Target, a bacterial DUF4258 domain-containing protein: MPEVREKIVWSLHAIKKLRIEGLRKKEVETSLKECIIIEDYSMEGRPFPGCLVLGFINSTPVHSVIAIDKDFDRIFVITVYKPSLERWEYDWKTRKKQN

Starting nanobody, numbered sequentially rather than by an antibody scheme: DVQLQESGGGLVQAGGSLRLSCAASGSVFTGLVAGWWRQAPGKEREFVARIVQGRRIELADSVKGRFTISIDSAENTLALQMNRLKPEDTAVYYCFAMEGDGYWGQGTQVTVSS

Backbone model:
Amino acid sequence: MPEVREKIVWSLHAIKKLRIEGLRKKEVETSLKECIIIEDYSMEGRPFPGCLVLGFINSTPVHSVIAIDKDFDRIFVITVYKPSLERWEYDWKTRKKQN
Amino acid sequence: DVQLQESGGGLVQAGGSLRLSCAASGSVFTGLVAGWWRQAPGKEREFVARIVQGRRIELADSVKGRFTISIDSAENTLALQMNRLKPEDTAVYYCFAMEGDGYWGQGTQVTVSS
């Protein structure tokens, strides 16, 4: 049996988002090592519990939507983006109220 | 919205074979993950087989060597070939696919009699 598995698996959408957002794959992966969970989506009965996490590439905030693959101890990256102050407070963790 | 529909379930004797199929209303099986989960009465739904990024096959230990998963691109279907079935394989089998949103089928019953 193979002993080595990819720890981070990317959706096609998330790969497209890297290009659109001007983000490098390795830098986002590094930002996930010390990220914090800011929204928890795990209560939806999904086979892969999901969450929104905040990480940083240097001083730049990066949001990632990830799903947890407990069967193989890895994560899926669903989407990535740089949060905007239009939608987020200065802490990058608190959503602004929508009218 | 993508709809998934399973077929091919039924009653089969131990040692027998069954082929499940999952048809999709849109192209989802070559996305992030597509596969089969199952749920026996009184148990949690568990992973059976899946294809990651349309190419990497992953099987639960309990079905390795007995089950095969594949995508039929011409038919836009995901198949699970189940051989050497055991009573312990009795469950409702669910098709699942995800690229961003995840989609479940309604499930198909597989019953393996001894």

Every structure and binding outcome here is computed, not measured.

## Round 1: E99D

Q: The binder's E99, in CDR3, hydrogen-bonds to the backbone of target L12 and H13. Which binds more strongly, E99D or the starting design?

A: Neither; they are predicted to be equivalent, so the start remains the current lead. The shorter D99 only grazes target S11, L12 and H13. A new backbone hydrogen bond between binder G31 and target L12 may compensate.

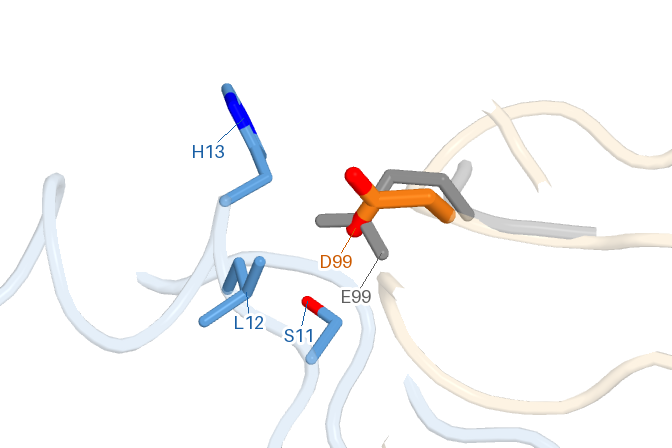
E99D near target S11, L12 and H13, with the old side chain gray, the new one orange and target residues blue. In every panel, a dashed line is a polar contact in that particular model; a bond that most other predictions lack is treated as absent in the text.

## Round 2: E99Y

Q: What verdict would you give E99Y, which replaces the same hydrogen-bonding glutamate with an aromatic residue?

A: Unfavourable; predicted binding goes down. Y99 finds no steady contact, and binder R56 loses its salt bridge to target E6. The ring may suit this spot less well than a small acid.

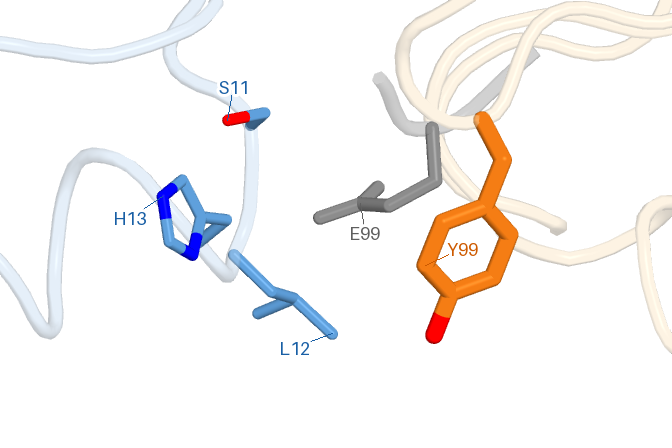
E99Y near target S11, L12 and H13.

## Round 3: E99F

Q: Suppose E99F puts a purely hydrophobic ring in place of that backbone-binding glutamate. What happens to binding?

A: Predicted binding decreases. F99 merely brushes target S11. Since aspartate also gives up the hydrogen bonds, the aromatics more likely suffer from bulk or lost charge. Exposed amides at the start of a helix, as at target L12 and H13, generally welcome an acid nearby.

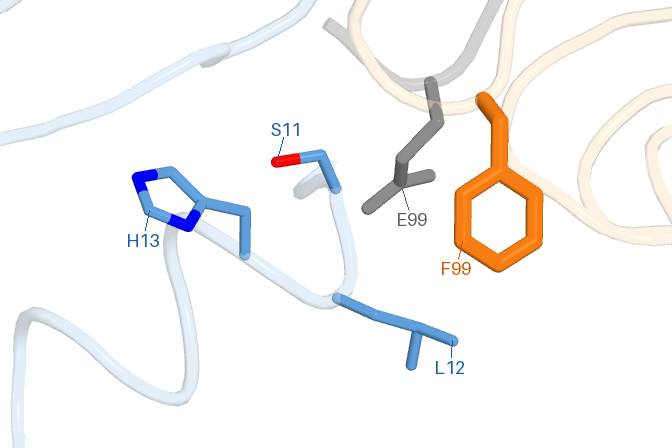
E99F near target S11, L12 and H13.

## Round 4: L32N and F96L

Q: Binder L32, in CDR1, packs against target S11 and F76, and binder F96, in CDR3, against target P47 and F48. Claim: L32N with F96L binds better than the current lead. Agree or disagree?

A: Disagree; it is predicted to bind far worse, and no reliable binding pose emerges. Making one hydrophobic contact polar and shrinking another probably weakens the core, though the blame cannot be divided.

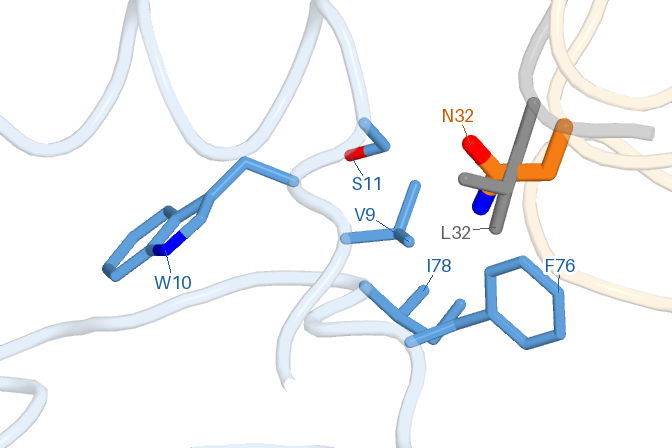
L32N near target V9, W10, S11, F76 and I78.

## Round 5: R56I

Q: Binder R56, in CDR2, forms a salt bridge with target E6. How does R56I rank against the current lead?

A: They look equivalent in the prediction, and R56 stays. I56 has no lasting contact with the target, so the salt bridge appears dispensable, as solvent-exposed ones often are.

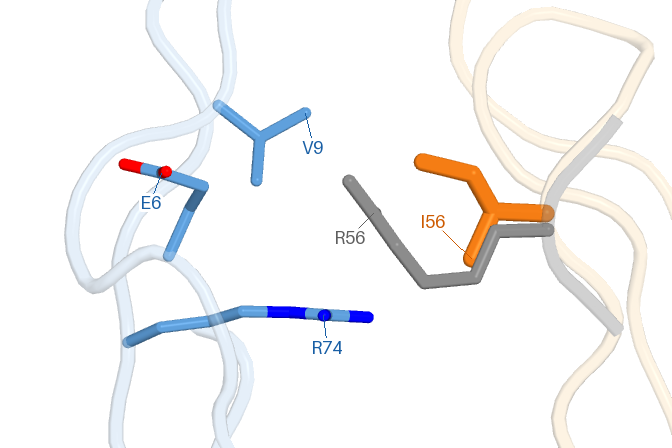
R56I near target E6, V9 and R74.

## Round 6: L32R and R56Y

Q: Binder L32 rests on target S11 and F76, while binder R56 pairs with target E6. What is your verdict on L32R with R56Y?

A: Unfavourable; predicted binding falls sharply, leaving the pose uncertain. Position 56 has already tolerated losing its arginine, so the charge placed beside target F76 is the likelier cause, although neither mutation is tested alone.

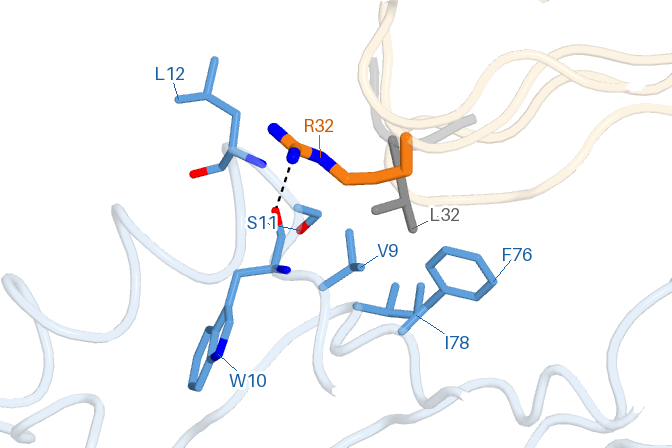
L32R near target V9, W10, S11, L12, F76 and I78.

## Round 7: L32F and V33L

Q: In CDR1, L32 contacts target S11 and F76, and V33 contacts target F48. What happens if L32F and V33L enlarge both?

A: Predicted binding decreases greatly. F32 adds contact with target V9, and L33 with target F76. However, binder Q53 leaves target V9, binder R56 leaves target E6, and binder E99 loses its bond to target H13. The extra bulk may push neighbouring loops out of place.

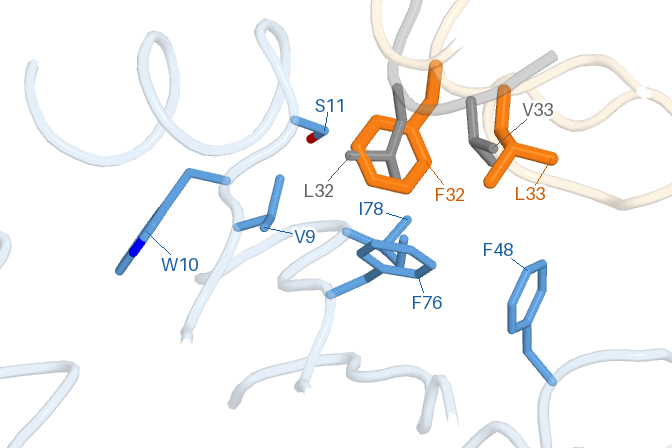
L32F and V33L near target V9, W10, S11, F48, F76 and I78.

## Round 8: L32K and R50D

Q: Binder L32 lies against target S11 and F76. Binder R50, in CDR2, packs on target F48 and F72 and forms salt bridges with D69 and D71, close to the like-charged R74. Is L32K with R50D the better binder?

A: No; it is predicted to be far worse, with no dependable pose. D50 would face the target's aspartates, and K32 would bring charge to a hydrophobic contact. Either could be responsible.

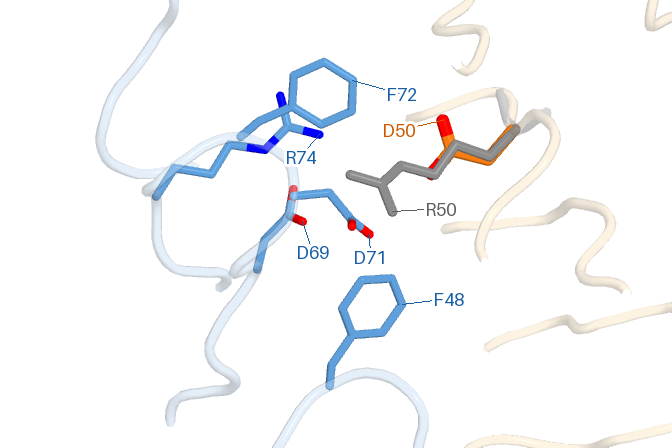
R50D, laid onto the earlier design's pose, near target F48, D69, D71, F72 and R74.

## Round 9: V33W

Q: Binder V33 packs against target F48. Which binds more strongly, V33W or the current lead?

A: The current lead, by a wide predicted margin. The variant cannot be placed on the target with confidence. This single mutation suggests that the space beside target F48 is too tight for tryptophan.

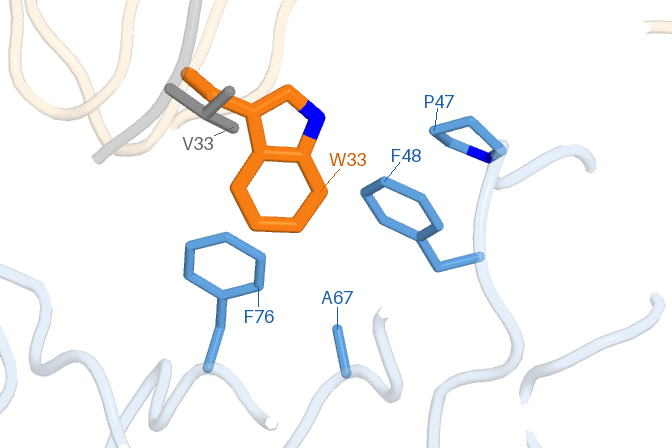
V33W near target P47, F48, A67 and F76.

## Round 10: T30S

Q: Binder T30, in CDR1, only just reaches target L12. What verdict does T30S get?

A: Neutral; predicted binding is flat, and T30 stays. S30 makes no steady contact, and the missing methyl group probably contributed little.

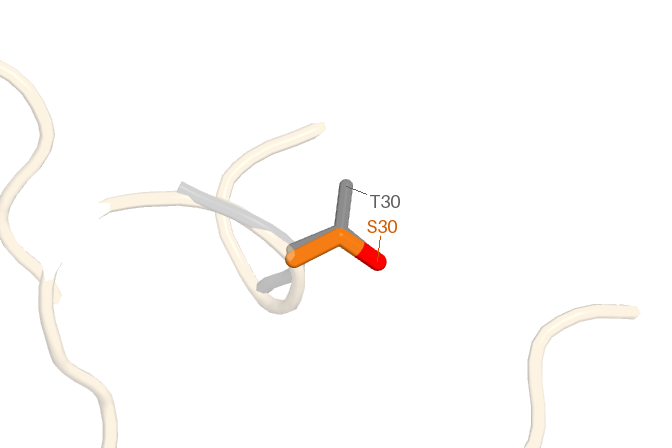
T30S, with no target residue close enough to draw.

## Round 11: M98V

Q: Binder M98, in CDR3, packs against target F48. What happens to binding with M98V?

A: Predicted binding increases, and this variant becomes the current lead. V98 contacts both target P47 and F48. Binder V33 now reaches target F76, framework W104 packs on target R46, and binder G31 forms a backbone hydrogen bond with target L12, though binder E99 loses its bond to target H13. A compact, branched side chain probably lets the surrounding loops settle closer than flexible methionine does.

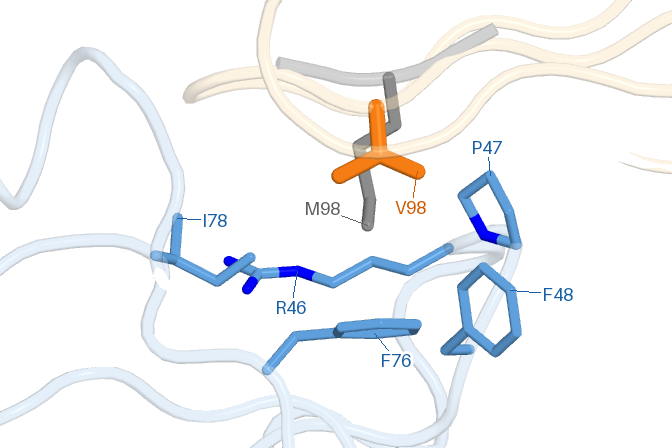
M98V near target R46, P47, F48, F76 and I78.

## Round 12: E99D and G102A

Q: In the current lead's CDR3, E99 only grazes target S11 and I78, and G102 grazes target P47. Claim: E99D with G102A binds better. Agree or disagree?

A: Disagree; predicted binding is about equal, and neither mutation is kept. D99 makes the same faint contacts. A102 packs against target P47, but a methyl group apparently adds too little to matter.

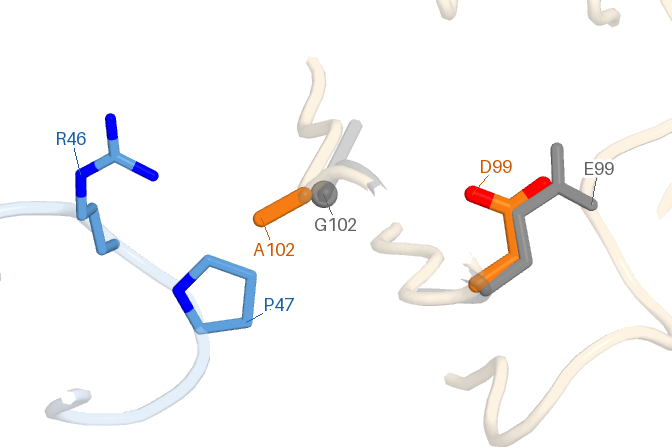
E99D and G102A, with target R46 and P47.

## Round 13: L32V and E58I

Q: Binder L32 now packs on target V9, S11 and F76. Binder E58, in CDR2, touches target F72 and forms a salt bridge with R74, near the like-charged D69. How does L32V with E58I rank?

A: The current lead is predicted to bind far more strongly, and the variant has no convincing pose. Valine may be too short to fill leucine's place, and isoleucine cannot pair with target R74. The two effects cannot be separated.

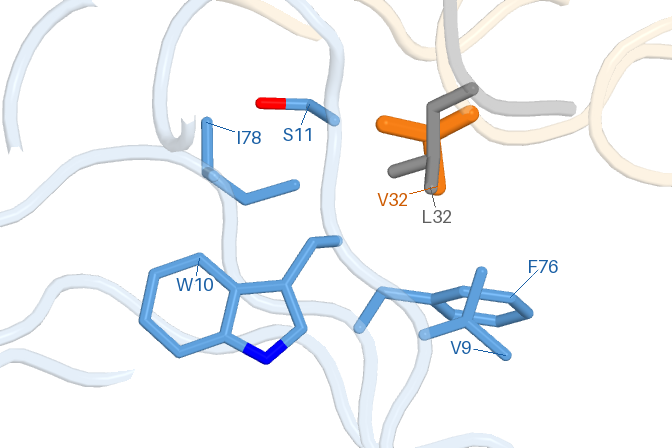
L32V near target V9, W10, S11, F76 and I78.

## Round 14: G31S and Y103F

Q: Binder G31, in CDR1, shares a backbone hydrogen bond with target L12, and Y103, in CDR3, lightly touches target P47. What is your verdict on G31S with Y103F?

A: Unfavourable; predicted binding goes down. S31 keeps the hydrogen bond and F103 keeps the light touch, so the contacts do not explain the loss.

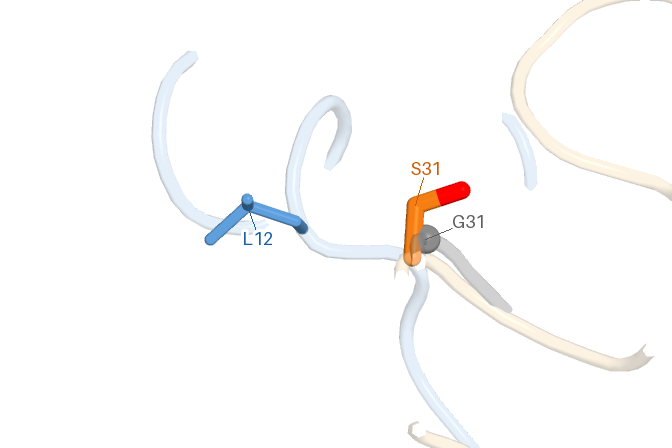
G31S near target L12.

## Round 15: A97R

Q: Binder A97, in CDR3, makes only glancing contact with target P47. What does A97R do to binding?

A: Predicted binding decreases. R97 finds no stable partner. Binder E99 regains its bonds to target L12 and H13, but the hydrogen bonds from binder G31 to target L12 and from binder W104 to target G45 disappear. The long side chain may shift CDR3 into a poorer position.

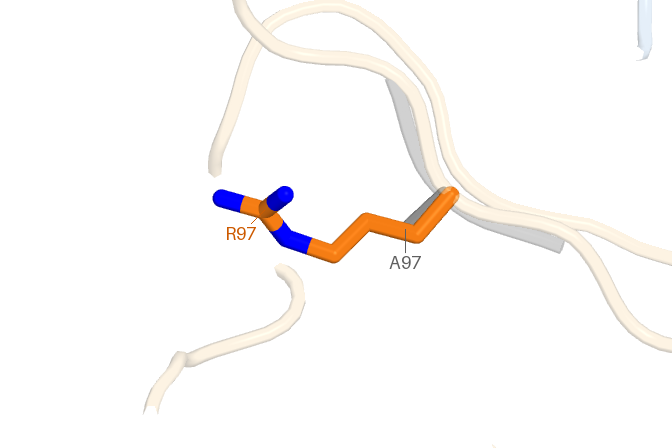
A97R, with no target residue close enough to draw.

## Round 16: R50L and Q53M

Q: Binder R50 packs on target F48 and F72 and pairs with D69 and D71. Binder Q53, also in CDR2, touches target V9 and hydrogen-bonds to the W10 backbone. Claim: R50L with Q53M improves binding. Agree or disagree?

A: Disagree; predicted binding is far worse, with no trustworthy pose. Leucine would leave the target's aspartates without their positive partner. That is a plausible cause, but Q53M may contribute.

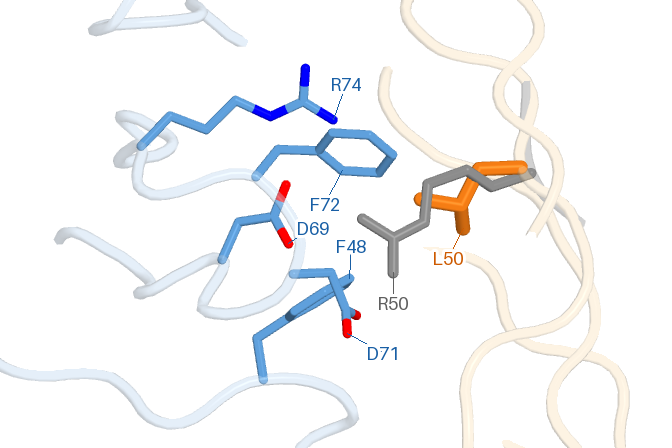
R50L, laid onto the earlier design's pose, near target F48, D69, D71, F72 and R74.

## Round 17: Q53Y and R56E

Q: Binder Q53 contacts target V9 and the W10 backbone, while binder R56 now sits near the like-charged target R74. Which binds more strongly, Q53Y with R56E or the current lead?

A: Neither, by prediction, so the current lead stands. Y53 keeps both contacts and also packs on target W10, while E56 has no steady partner. Framework R45 gains hydrogen bonds to the backbone of target R46 and P47, but binder L32 leaves target V9 and framework W37 leaves target F48. The gains and losses may cancel.

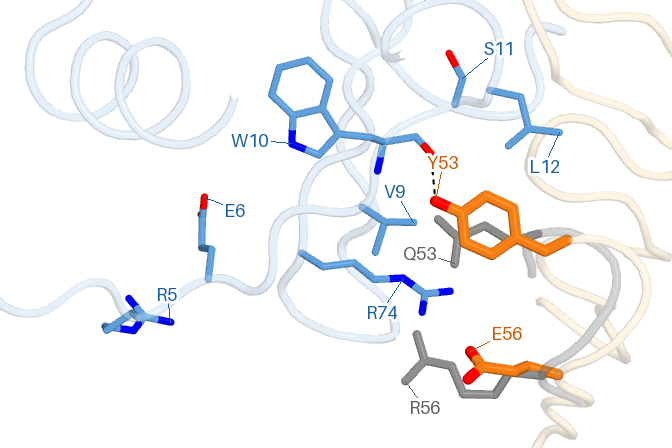
Q53Y and R56E near target R5, E6, V9, W10, S11, L12 and R74.

## Round 18: G100Y

Q: Binder G100, in CDR3, scarcely reaches target I78. What verdict would you give G100Y?

A: Neutral; predicted binding is flat, and the current lead is unchanged. Y100 packs against target H13 and T79, so there is room for a ring, but this contact alone brings no clear benefit.

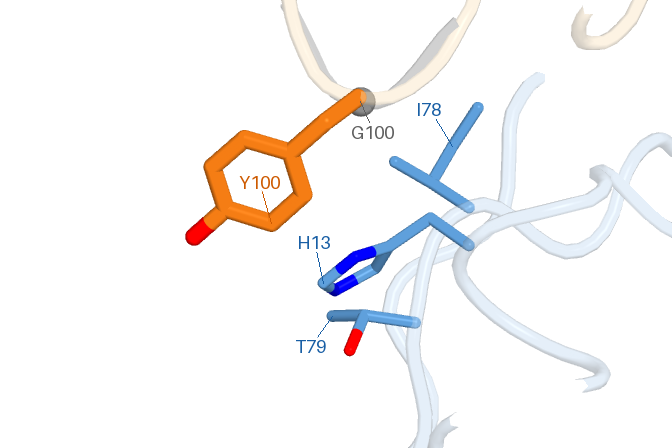
G100Y near target H13, I78 and T79.

## Round 19: E99D and G100Y

Q: Binder E99 brushes target S11 and I78, and binder G100 brushes I78. What happens when E99D and G100Y come together?

A: Predicted binding increases, and the pair is kept. Y100 again packs against target H13 and T79, D99 keeps the faint contacts, and binder L32 loses touch with target V9. Neither mutation helps alone in earlier rounds, so the gain seems to need both. The shorter acid may help the loop seat the tyrosine, though the contacts do not show how.

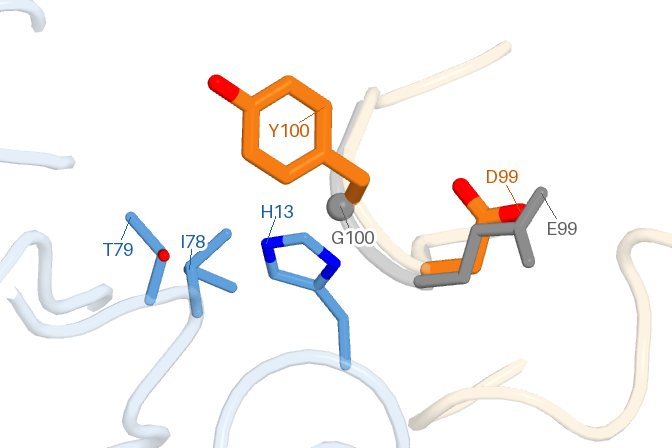
G100Y and E99D near target H13, I78 and T79.

## What this target wants

The best design carries M98V, E99D and G100Y and is predicted to bind far better than the start, with a confidently modelled interface.

Final nanobody: DVQLQESGGGLVQAGGSLRLSCAASGSVFTGLVAGWWRQAPGKEREFVARIVQGRRIELADSVKGRFTISIDSAENTLALQMNRLKPEDTAVYYCFAVDYDGYWGQGTQVTVSS

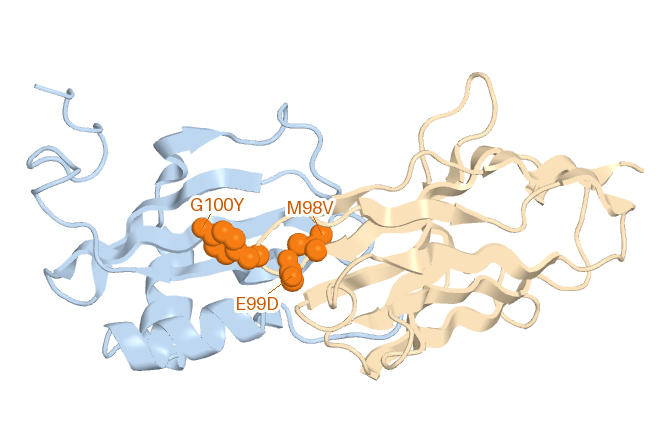
The final complex, with the target pale blue, the binder pale orange and side chains that differ from the start as orange spheres.

The predictions favor a snug hydrophobic fit around target P47, F48 and F76, supplied by binder L32, V33, F96 and V98 with framework W37 and W104. Compact valine suits position 98 better than methionine, and tryptophan at 33 is best avoided. Every variant that replaces L32 fares far worse, though always alongside a second mutation.

At the charged patch, the predictions favor keeping binder R50 opposite target D69 and D71, and binder E58 opposite target R74, with framework F47 covering target F72. The evidence here also comes from paired mutations.

Along the edge, binder G31 and Q53 hydrogen-bond to the target backbone at L12 and W10. The predictions favor a short acid at 99 together with a tyrosine at 100 that lies against target H13 and T79, and they disfavor aromatics at 99 and arginine at 97. Binder positions 30 and 56 appear to matter little.